The target is a DUF3515 domain-containing protein from Brachybacterium, possibly just one domain of it. Its binding site consists of a strand near the C-terminus, the short helix that follows, and a neighbouring loop.

Target sequence: MRPAAASLAALAALACTSCATIQVPAGPDAADPACADVVRSAPRTLLDQSRHTTSSQGTLAWGSGDEAIVMRCGVTPPGPTSKMCTTLTDEHGREVDWIVEDDGSSDGVVRFTTYGRSPAIDLTVPREVAGDQPSAAALDLTEAVSGISASRNCLSVQDVQ

The starting design is a 63-residue minibinder: MDKFIEEEDFYYFEFILDDGKKIAFQLFKDDIDTGIVHYDTGVSLEEIKDSLKEAKEFLKKLQ

Folding the sequences together gives this model.
Amino acid sequence: MRPAAASLAALAALACTSCATIQVPAGPDAADPACADVVRSAPRTLLDQSRHTTSSQGTLAWGSGDEAIVMRCGVTPPGPTSKMCTTLTDEHGREVDWIVEDDGSSDGVVRFTTYGRSPAIDLTVPREVAGDQPSAAALDLTEAVSGISASRNCLSVQDVQ
Amino acid sequence: MDKFIEEEDFYYFEFILDDGKKIAFQLFKDDIDTGIVHYDTGVSLEEIKDSLKEAKEFLKKLQ
């Protein structure tokens, strides 16, 4: 009669099924030392999502699958643009200006790209995890991003007057 | 004024100040009191206001 001794080998085979590396293309300047500082200082959670391993230098992800929040450091800094710019201020008074790209769909993504900082950082925030508050993810990156000095700013024309 | 571009939904202006710092405006066509200003760090609010006034005066001449 032959027993359960074979059961241990079957358990070892099942352990290989869970490695999910989120595929994220690196930015062209991901090797900038400032990006290593951003990665080290970025929070371990973002919108209650845990960090996960990514495929590329200078990148981080929070959450899983197609619903992950994705950060890339070392993207091309945006010039002046017609896209929305917003200033987010954290509880310590640190300000970061972000270019915001939002198609308005409930199942799309909102993209935030730092304005006036080099290297630049982009953050892709799925509406499925952020709901109506995708900017909260960008706000929570403020400490990490603030290590890169700003050389340019944006402001609403209404606030000039 | 150093640059003017008319886009579909907005007017775009660039100003280069005497010290080389830049100001850029995107003034929305449906309300030119709205839009976005981009500026080099260290540009004063007064410099932005003066450039905005110049941009609006330019638009009046186009009518």
């Amino acid at each position: 009669m032959r027993p359960a001794a074979a059961s241990l080998a079957a358990l070892a085979a099942l352990a290989c099924t869970s490695c999910a590396t989120i595929q994220v293309p690196a930015g062209p300047d991901a090797a900038d030392p400032a990006c290593a500082d951003v990665v080290r200082s970025a929070p371990r959670t973002l919108l209650d999502q845990s960090r996960h391993t990514t495929s590329s230098q200078g990148t981080l992800a929070w959450g899983s699958g197609d619903e992950a929040i994705v950060m890339r450091c070392g993207v091309t800094p945006p010039g002046p643009t017609s896209k929305m710019c917003t200033t987010l201020t954290d509880e310590h008074g640190r300000e970061v200006d972000w270019i915001v790209e939002d198609d308005g769909s409930s199942d799309g993504v909102v993209r935030f790209t730092t304005y006036g900082r080099s290297p630049a950082i982009d953050l892709t925030v799925p509406r499925e995890v952020a709901g109506d508050q995708p900017s909260a993810a960008a706000l929570d990156l403020t400490e990490a991003v603030s290590g890169i000095s700003a050389s340019r700013n944006c402001l609403s024309v209404q606030d000039v007057q | 004024m150093d640059k003017f571009i008319e886009e579909e939904d907005f007017y775009y202006f660039e100003f280069i100040l005497d010290d080389g710092k830049k100001i850029a405006f995107q003034l929305f066509k449906d309300d030119i009191d709205t839009g976005i200003v981009h500026y080099d760090t260290g540009v004063s609010l007064e410099e932005i206001k003066d450039s905005l006034k110049e941009a609006k005066e330019f638009l009046k001449k186009l009518q």

The binder's fourth strand pairs with the target strand around Asn153 and Leu155. Its sheet also meets the target loop running from Pro80 to Met84, while its helix rests against the target's Val157 and Val160. Throughout, residues numbered 80 or higher are the target's, and the rest are the binder's. All structures and binding outcomes here are computed predictions, with nothing measured in a lab.

Q: What happens with leucine in place of Asp40?

A: The edit is predicted to impair binding severely. Asp40 forms a salt bridge with the target's Arg152, and with leucine the binder can no longer be placed reliably. Losing the negative charge beside that arginine is a plausible cause.

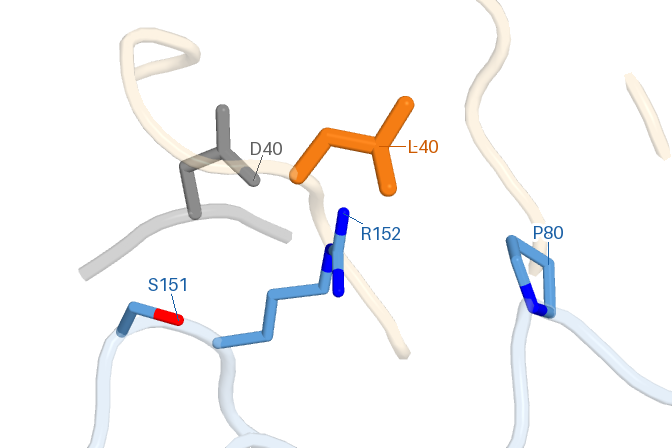
Leucine (orange) in place of Asp40 (gray), with the target's Pro80, Ser151 and Arg152 in blue. These views use one predicted model apiece and draw its polar contacts as dashes; the description keeps to bonds found in a majority of the models.

Q: How does serine in place of Tyr39 fare?

A: It is expected to hurt badly. Tyr39 makes a backbone hydrogen bond with Asn153 and lies along Asn153, Cys154 and Leu155. The variant has no dependable binding position, perhaps because serine is too small to cover that strand.

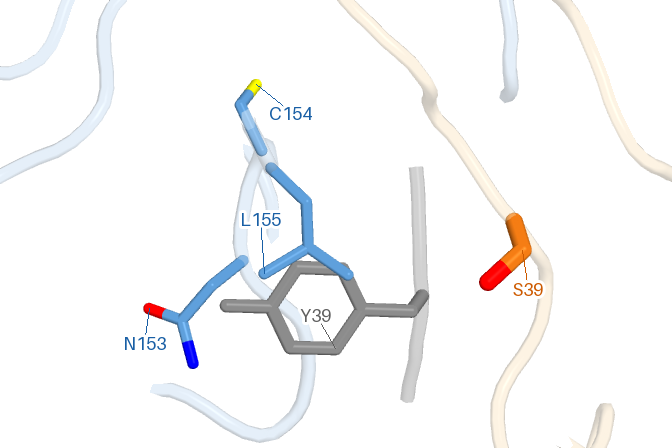
Serine in place of Tyr39, beside the target's Asn153, Cys154 and Leu155.

Q: What about tyrosine in place of His38?

A: This is predicted to be neutral, and His38 stays. Tyrosine preserves the contacts with Pro80, Tyr115 and Cys154 and the hydrogen bond to Thr81's backbone, but loses the one to Tyr115. Elsewhere, Thr34 gains contact with Gln158, while Phe10 and Gln26 leave Ser82 and Thr41 loses its bond to Arg152.

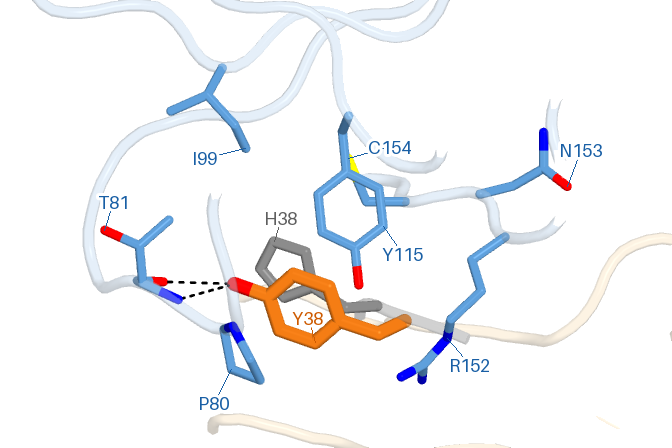
Tyrosine in place of His38, among target residues including Pro80, Thr81, Tyr115 and Cys154.

Q: And glutamine in place of Tyr39?

A: The edit is predicted to be damaging. As with serine, the binder's placement becomes uncertain. Glutamine is longer, but flexible and polar, which suggests that the target strand is better matched by tyrosine's broad, flat ring.

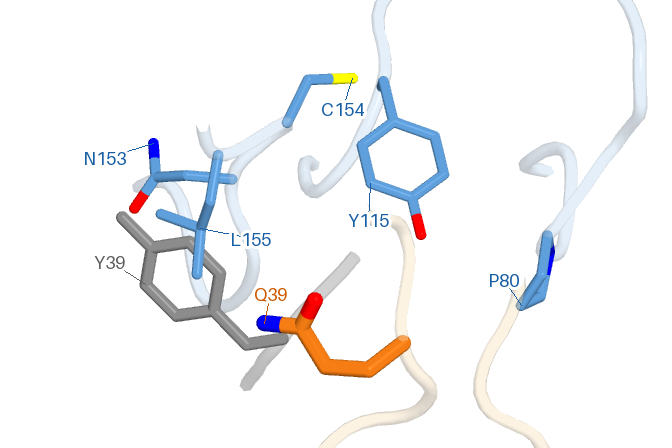
Glutamine in place of Tyr39, near the target's Asn153, Cys154 and Leu155.

Q: What does valine in place of Ala24 do?

A: It is predicted to improve binding, and this variant becomes the best design so far. Ala24, on the binder's third strand, sits against Pro80. Valine offers more hydrophobic surface yet only grazes that proline, so the contacts do not explain the gain.

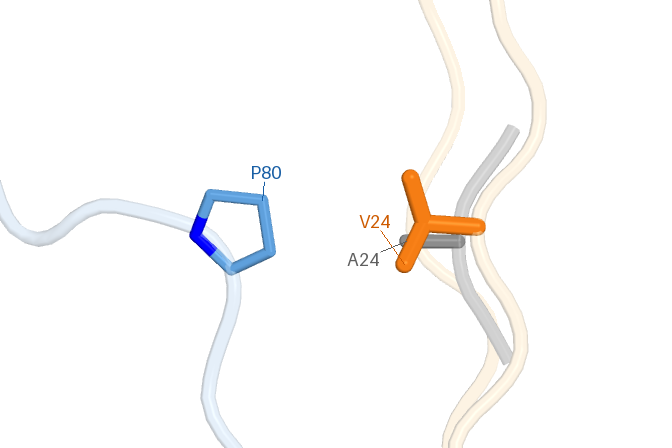
Valine in place of Ala24, next to the target's Pro80.

Q: With Val24 carried forward, what comes of tyrosine in place of Gly35?

A: The prediction is strongly deleterious. The backbone hydrogen bond to Val157 survives, the new ring touches that valine, and Ile36 reaches Ser156. However, Leu27 loses Val157, and Tyr39 loses Cys154 and Leu155. Bulk at this end of the fourth strand seems to disturb the packing further along it.

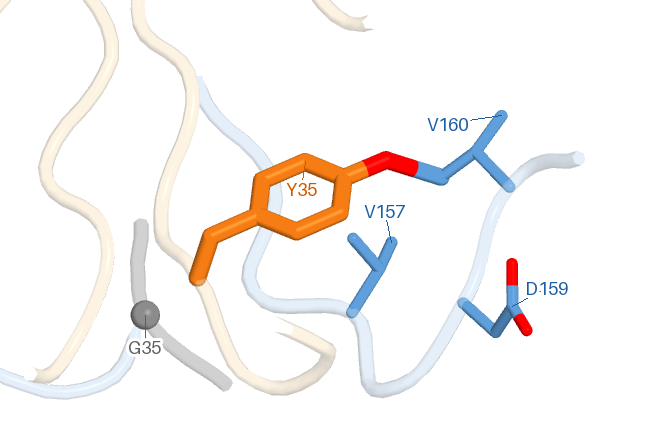
Tyrosine in place of Gly35, with the target's Val157, Asp159 and Val160.

Q: How about tyrosine in place of Val37?

A: This is expected to hurt greatly. Val37 sits in the middle of the paired strand, bonding to Leu155 through the backbone and nestling against it. No trustworthy complex emerges with tyrosine, whose ring may not fit a space suited to a compact, strand-favoring valine.

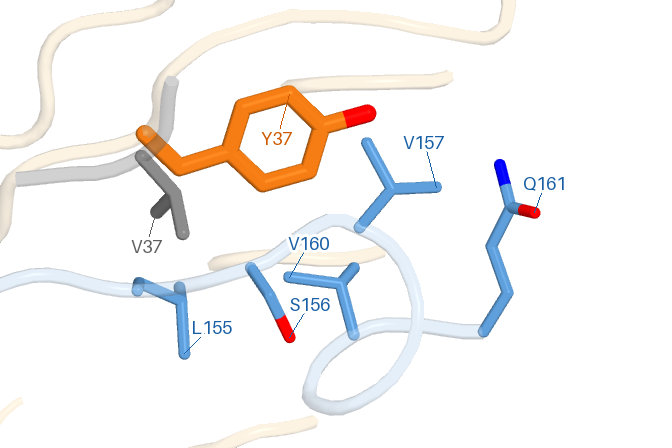
Tyrosine in place of Val37, near the target's Leu155, Val157 and Val160.

Q: What is the effect of glutamate in place of Thr41?

A: It is predicted to impair binding. From the loop after the fourth strand, Thr41 pairs backbone to backbone with Ser151, and also hydrogen-bonds to Asn153 and to the backbones of Ser151 and Arg152. Glutamate keeps the pairing and the Asn153 bond but loses the others, probably because it lacks threonine's hydroxyl donor.

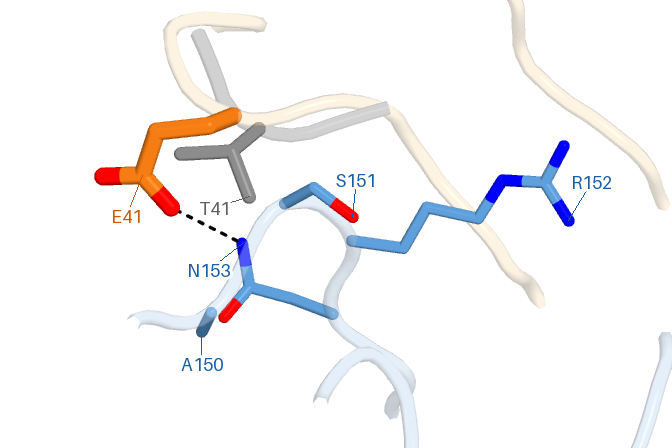
Glutamate in place of Thr41, beside the target's Ser151, Arg152 and Asn153.

Q: And tyrosine in place of Thr41?

A: This is predicted to be very damaging. The position loses all its hydrogen bonds to the target and merely brushes Ala150, Ser151 and Asn153. Tyrosine has a hydroxyl too, but presumably holds it too far out to do threonine's job.

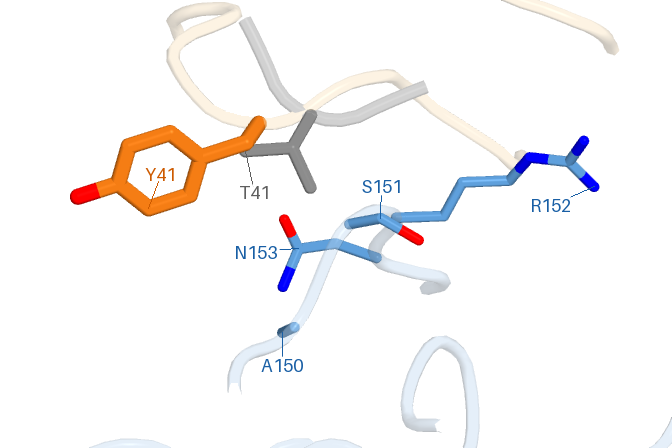
Tyrosine in place of Thr41, beside the target's Ala150, Ser151 and Asn153.

Q: What happens with methionine in place of Gly35?

A: It is expected to hurt substantially. Where glycine allows a backbone bond with Val157, methionine leaves the binding arrangement in doubt. Since a flexible chain and a rigid ring both fare poorly, there is probably little room here.

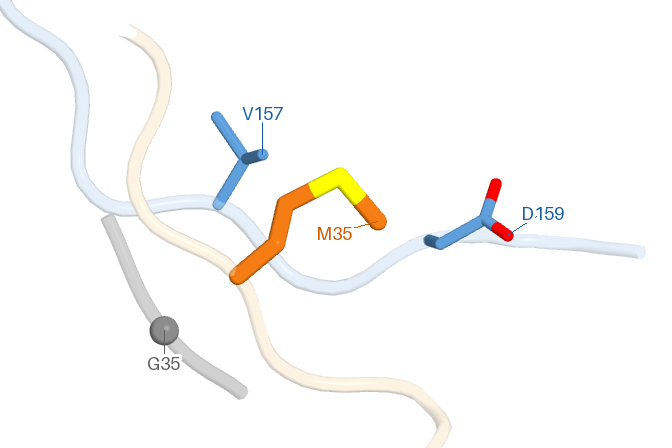
Methionine in place of Gly35, with the target's Val157 and Asp159.

Q: How does isoleucine in place of Leu52 fare?

A: The edit is predicted to be tolerated, but is not kept. On the binder's helix, Leu52 touches Val157 and Val160. Isoleucine retains only Val157, which Val37 now also reaches, so the hydrophobic packing appears to be redistributed with little net effect.

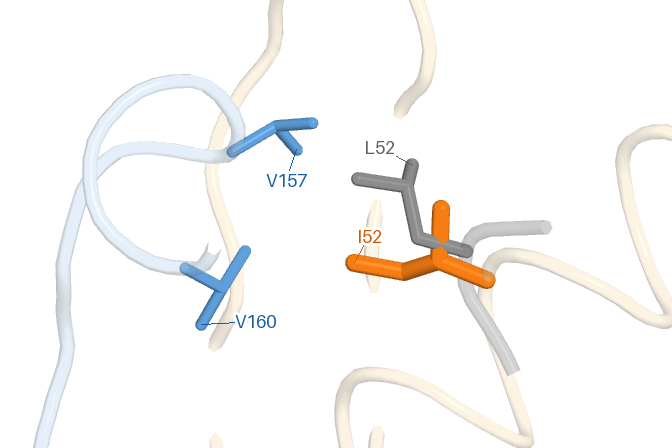
Isoleucine in place of Leu52, with the target's Val157 and Val160.

Q: What about histidine in place of Thr41?

A: It is predicted to be deleterious. Histidine maintains backbone pairing and contact with Ser151, but none of threonine's other hydrogen bonds. All three replacements point to the value of a short side chain with a hydroxyl close to the backbone.

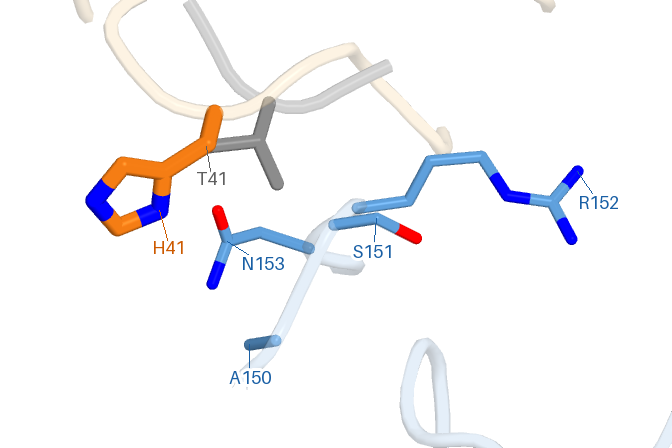
Histidine in place of Thr41, near the target's Ser151, Arg152 and Asn153.

Q: What does histidine in place of Gln26 do?

A: It is expected to help greatly, and the variant becomes the best design so far. Just before this edit, Gln26 on the third strand contacts only Ser82. Histidine spans Pro80, Thr81 and Ser82, and Val24 now settles against Pro80. The flat ring likely fits this loop well enough to outweigh the loss of His38's bond to Tyr115 and Leu52's contact with Val160.

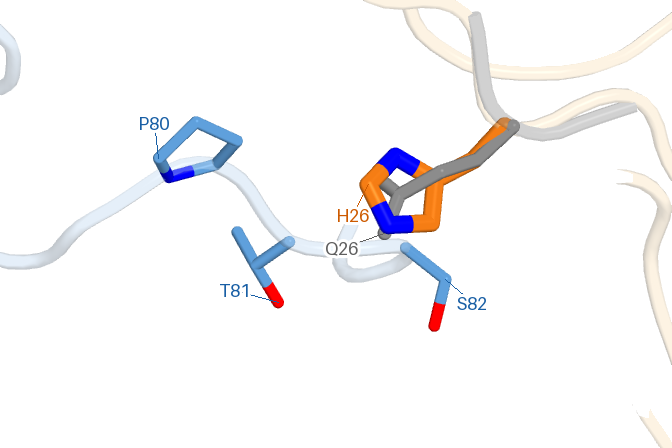
Histidine in place of Gln26, with the target's Pro80, Thr81 and Ser82.

Q: With Val24 and His26 both present, what comes of tyrosine in place of His38?

A: This time it is predicted to impair binding sharply. Tyrosine keeps histidine's contacts, and Leu52 regains Val160, but His26 loses Ser82 while Ile36 loses Ser82 and Lys83. The larger ring may disrupt how its neighbours fit the loop. An edit that is neutral in one design can be costly in a close relative.

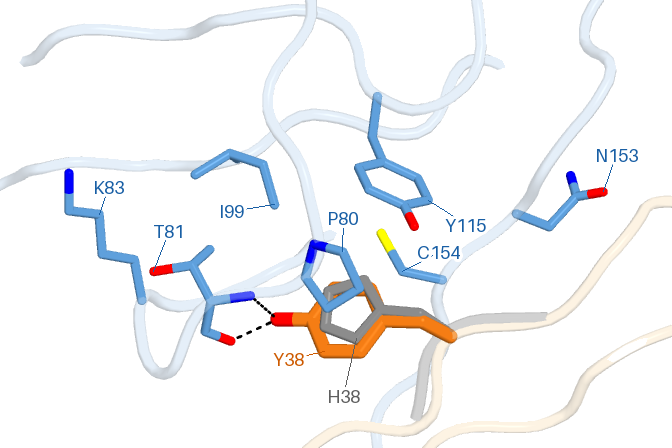
Tyrosine in place of His38, among target residues including Pro80, Thr81, Lys83 and Tyr115.

Q: How about leucine in place of Phe10?

A: The prediction is neutral, so Phe10 remains. Its ring reaches Ser82 from the second strand, whereas leucine hardly makes contact. That interaction seems to contribute little.

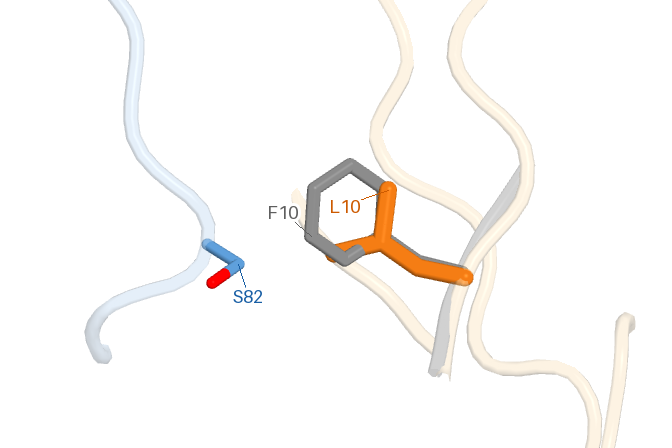
Leucine in place of Phe10, near the target's Ser82.

Q: What is the effect of phenylalanine in place of Leu45?

A: It is predicted to be tolerated, without displacing the best design so far. This helix position switches its contact from Val160 to Leu155, and Asp33 loses its backbone hydrogen bond to Gln161. One hydrophobic partner apparently substitutes for another.

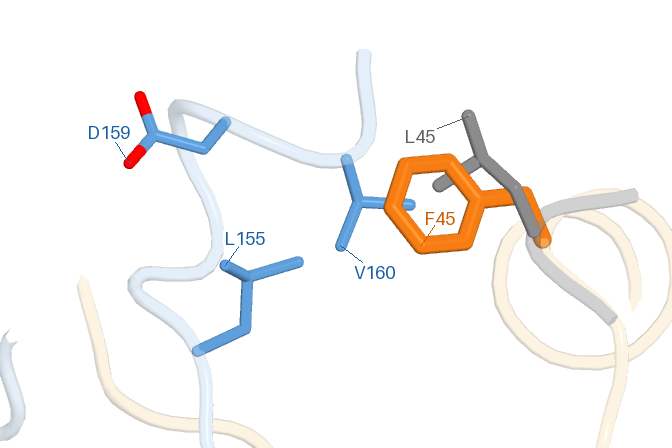
Phenylalanine in place of Leu45, with the target's Leu155, Asp159 and Val160.

Q: And phenylalanine in place of Ile48?

A: This is predicted to be highly damaging. Ile48 rests against Val160, and with phenylalanine the binder finds no convincing seat on the target. Although just one helical turn from Leu45, this position may be too enclosed for an aromatic ring.

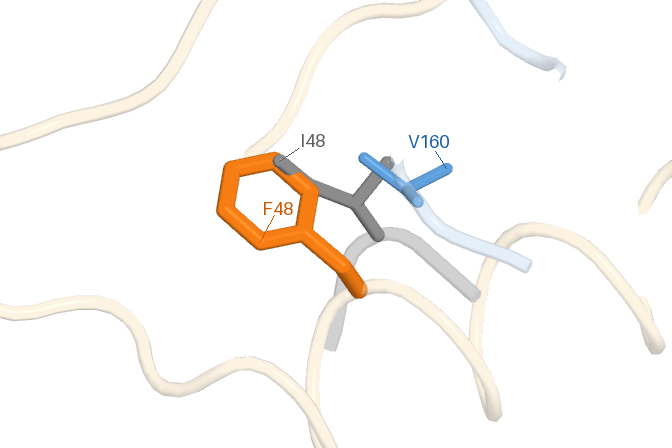
Phenylalanine in place of Ile48, next to the target's Val160.

Q: What happens with glutamine in place of Ile36?

A: The edit is predicted to be neutral and is not carried forward. From the fourth strand, both side chains lie against Ser82, Lys83 and Met84. Glutamine adds a hydrogen bond to Cys85's backbone, and Leu52 regains Val160. The cost of pulling a polar amide out of water may cancel those gains.

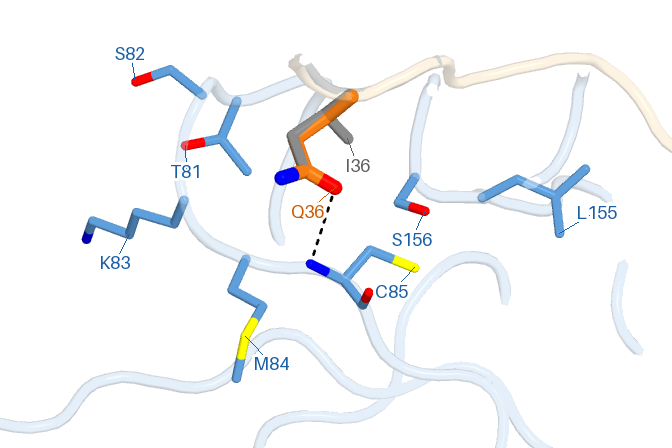
Glutamine in place of Ile36, near the target's Ser82, Lys83, Met84 and Cys85.

The best design overall carries valine in place of Ala24 and histidine in place of Gln26. Its interface is modelled with confidence, and it is predicted to bind far better than the starting design.

Final sequence: MDKFIEEEDFYYFEFILDDGKKIVFHLFKDDIDTGIVHYDTGVSLEEIKDSLKEAKEFLKKLQ

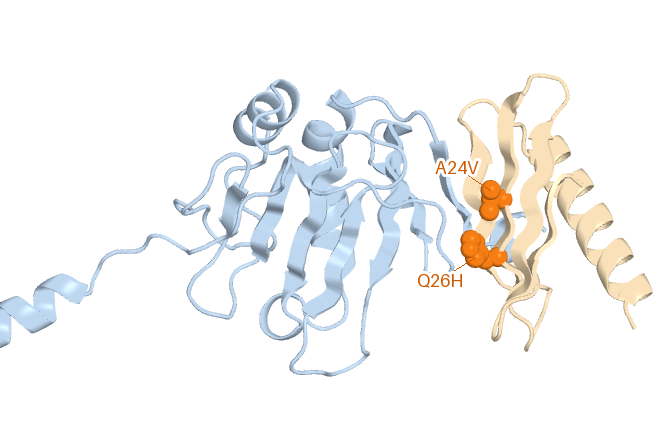
The final complex, with the target in pale blue, the binder in pale orange, and the binder's changed side chains, Val24 and His26, as orange spheres.

The predictions favor a binder that pairs closely with the target strand, using glycine at position 35, a compact valine at 37 and tyrosine's broad ring at 39. Just beyond, they favor threonine at 41 for its short-reach hydrogen bonds. Aspartate is preferred to leucine at 40, although its initial salt bridge is absent from the final model.

Against the target's Pro80 loop, the favored combination is valine at 24 with histidines at 26 and 38. Against the target helix, it is a hydrophobic face that includes isoleucine at 48. Positions 10, 36, 45 and 52 allow some variation.

The predictions argue against added bulk at 35, 37, 41 and 48, small or flexible polar residues at 39, and tyrosine at 38 once Val24 and His26 are present.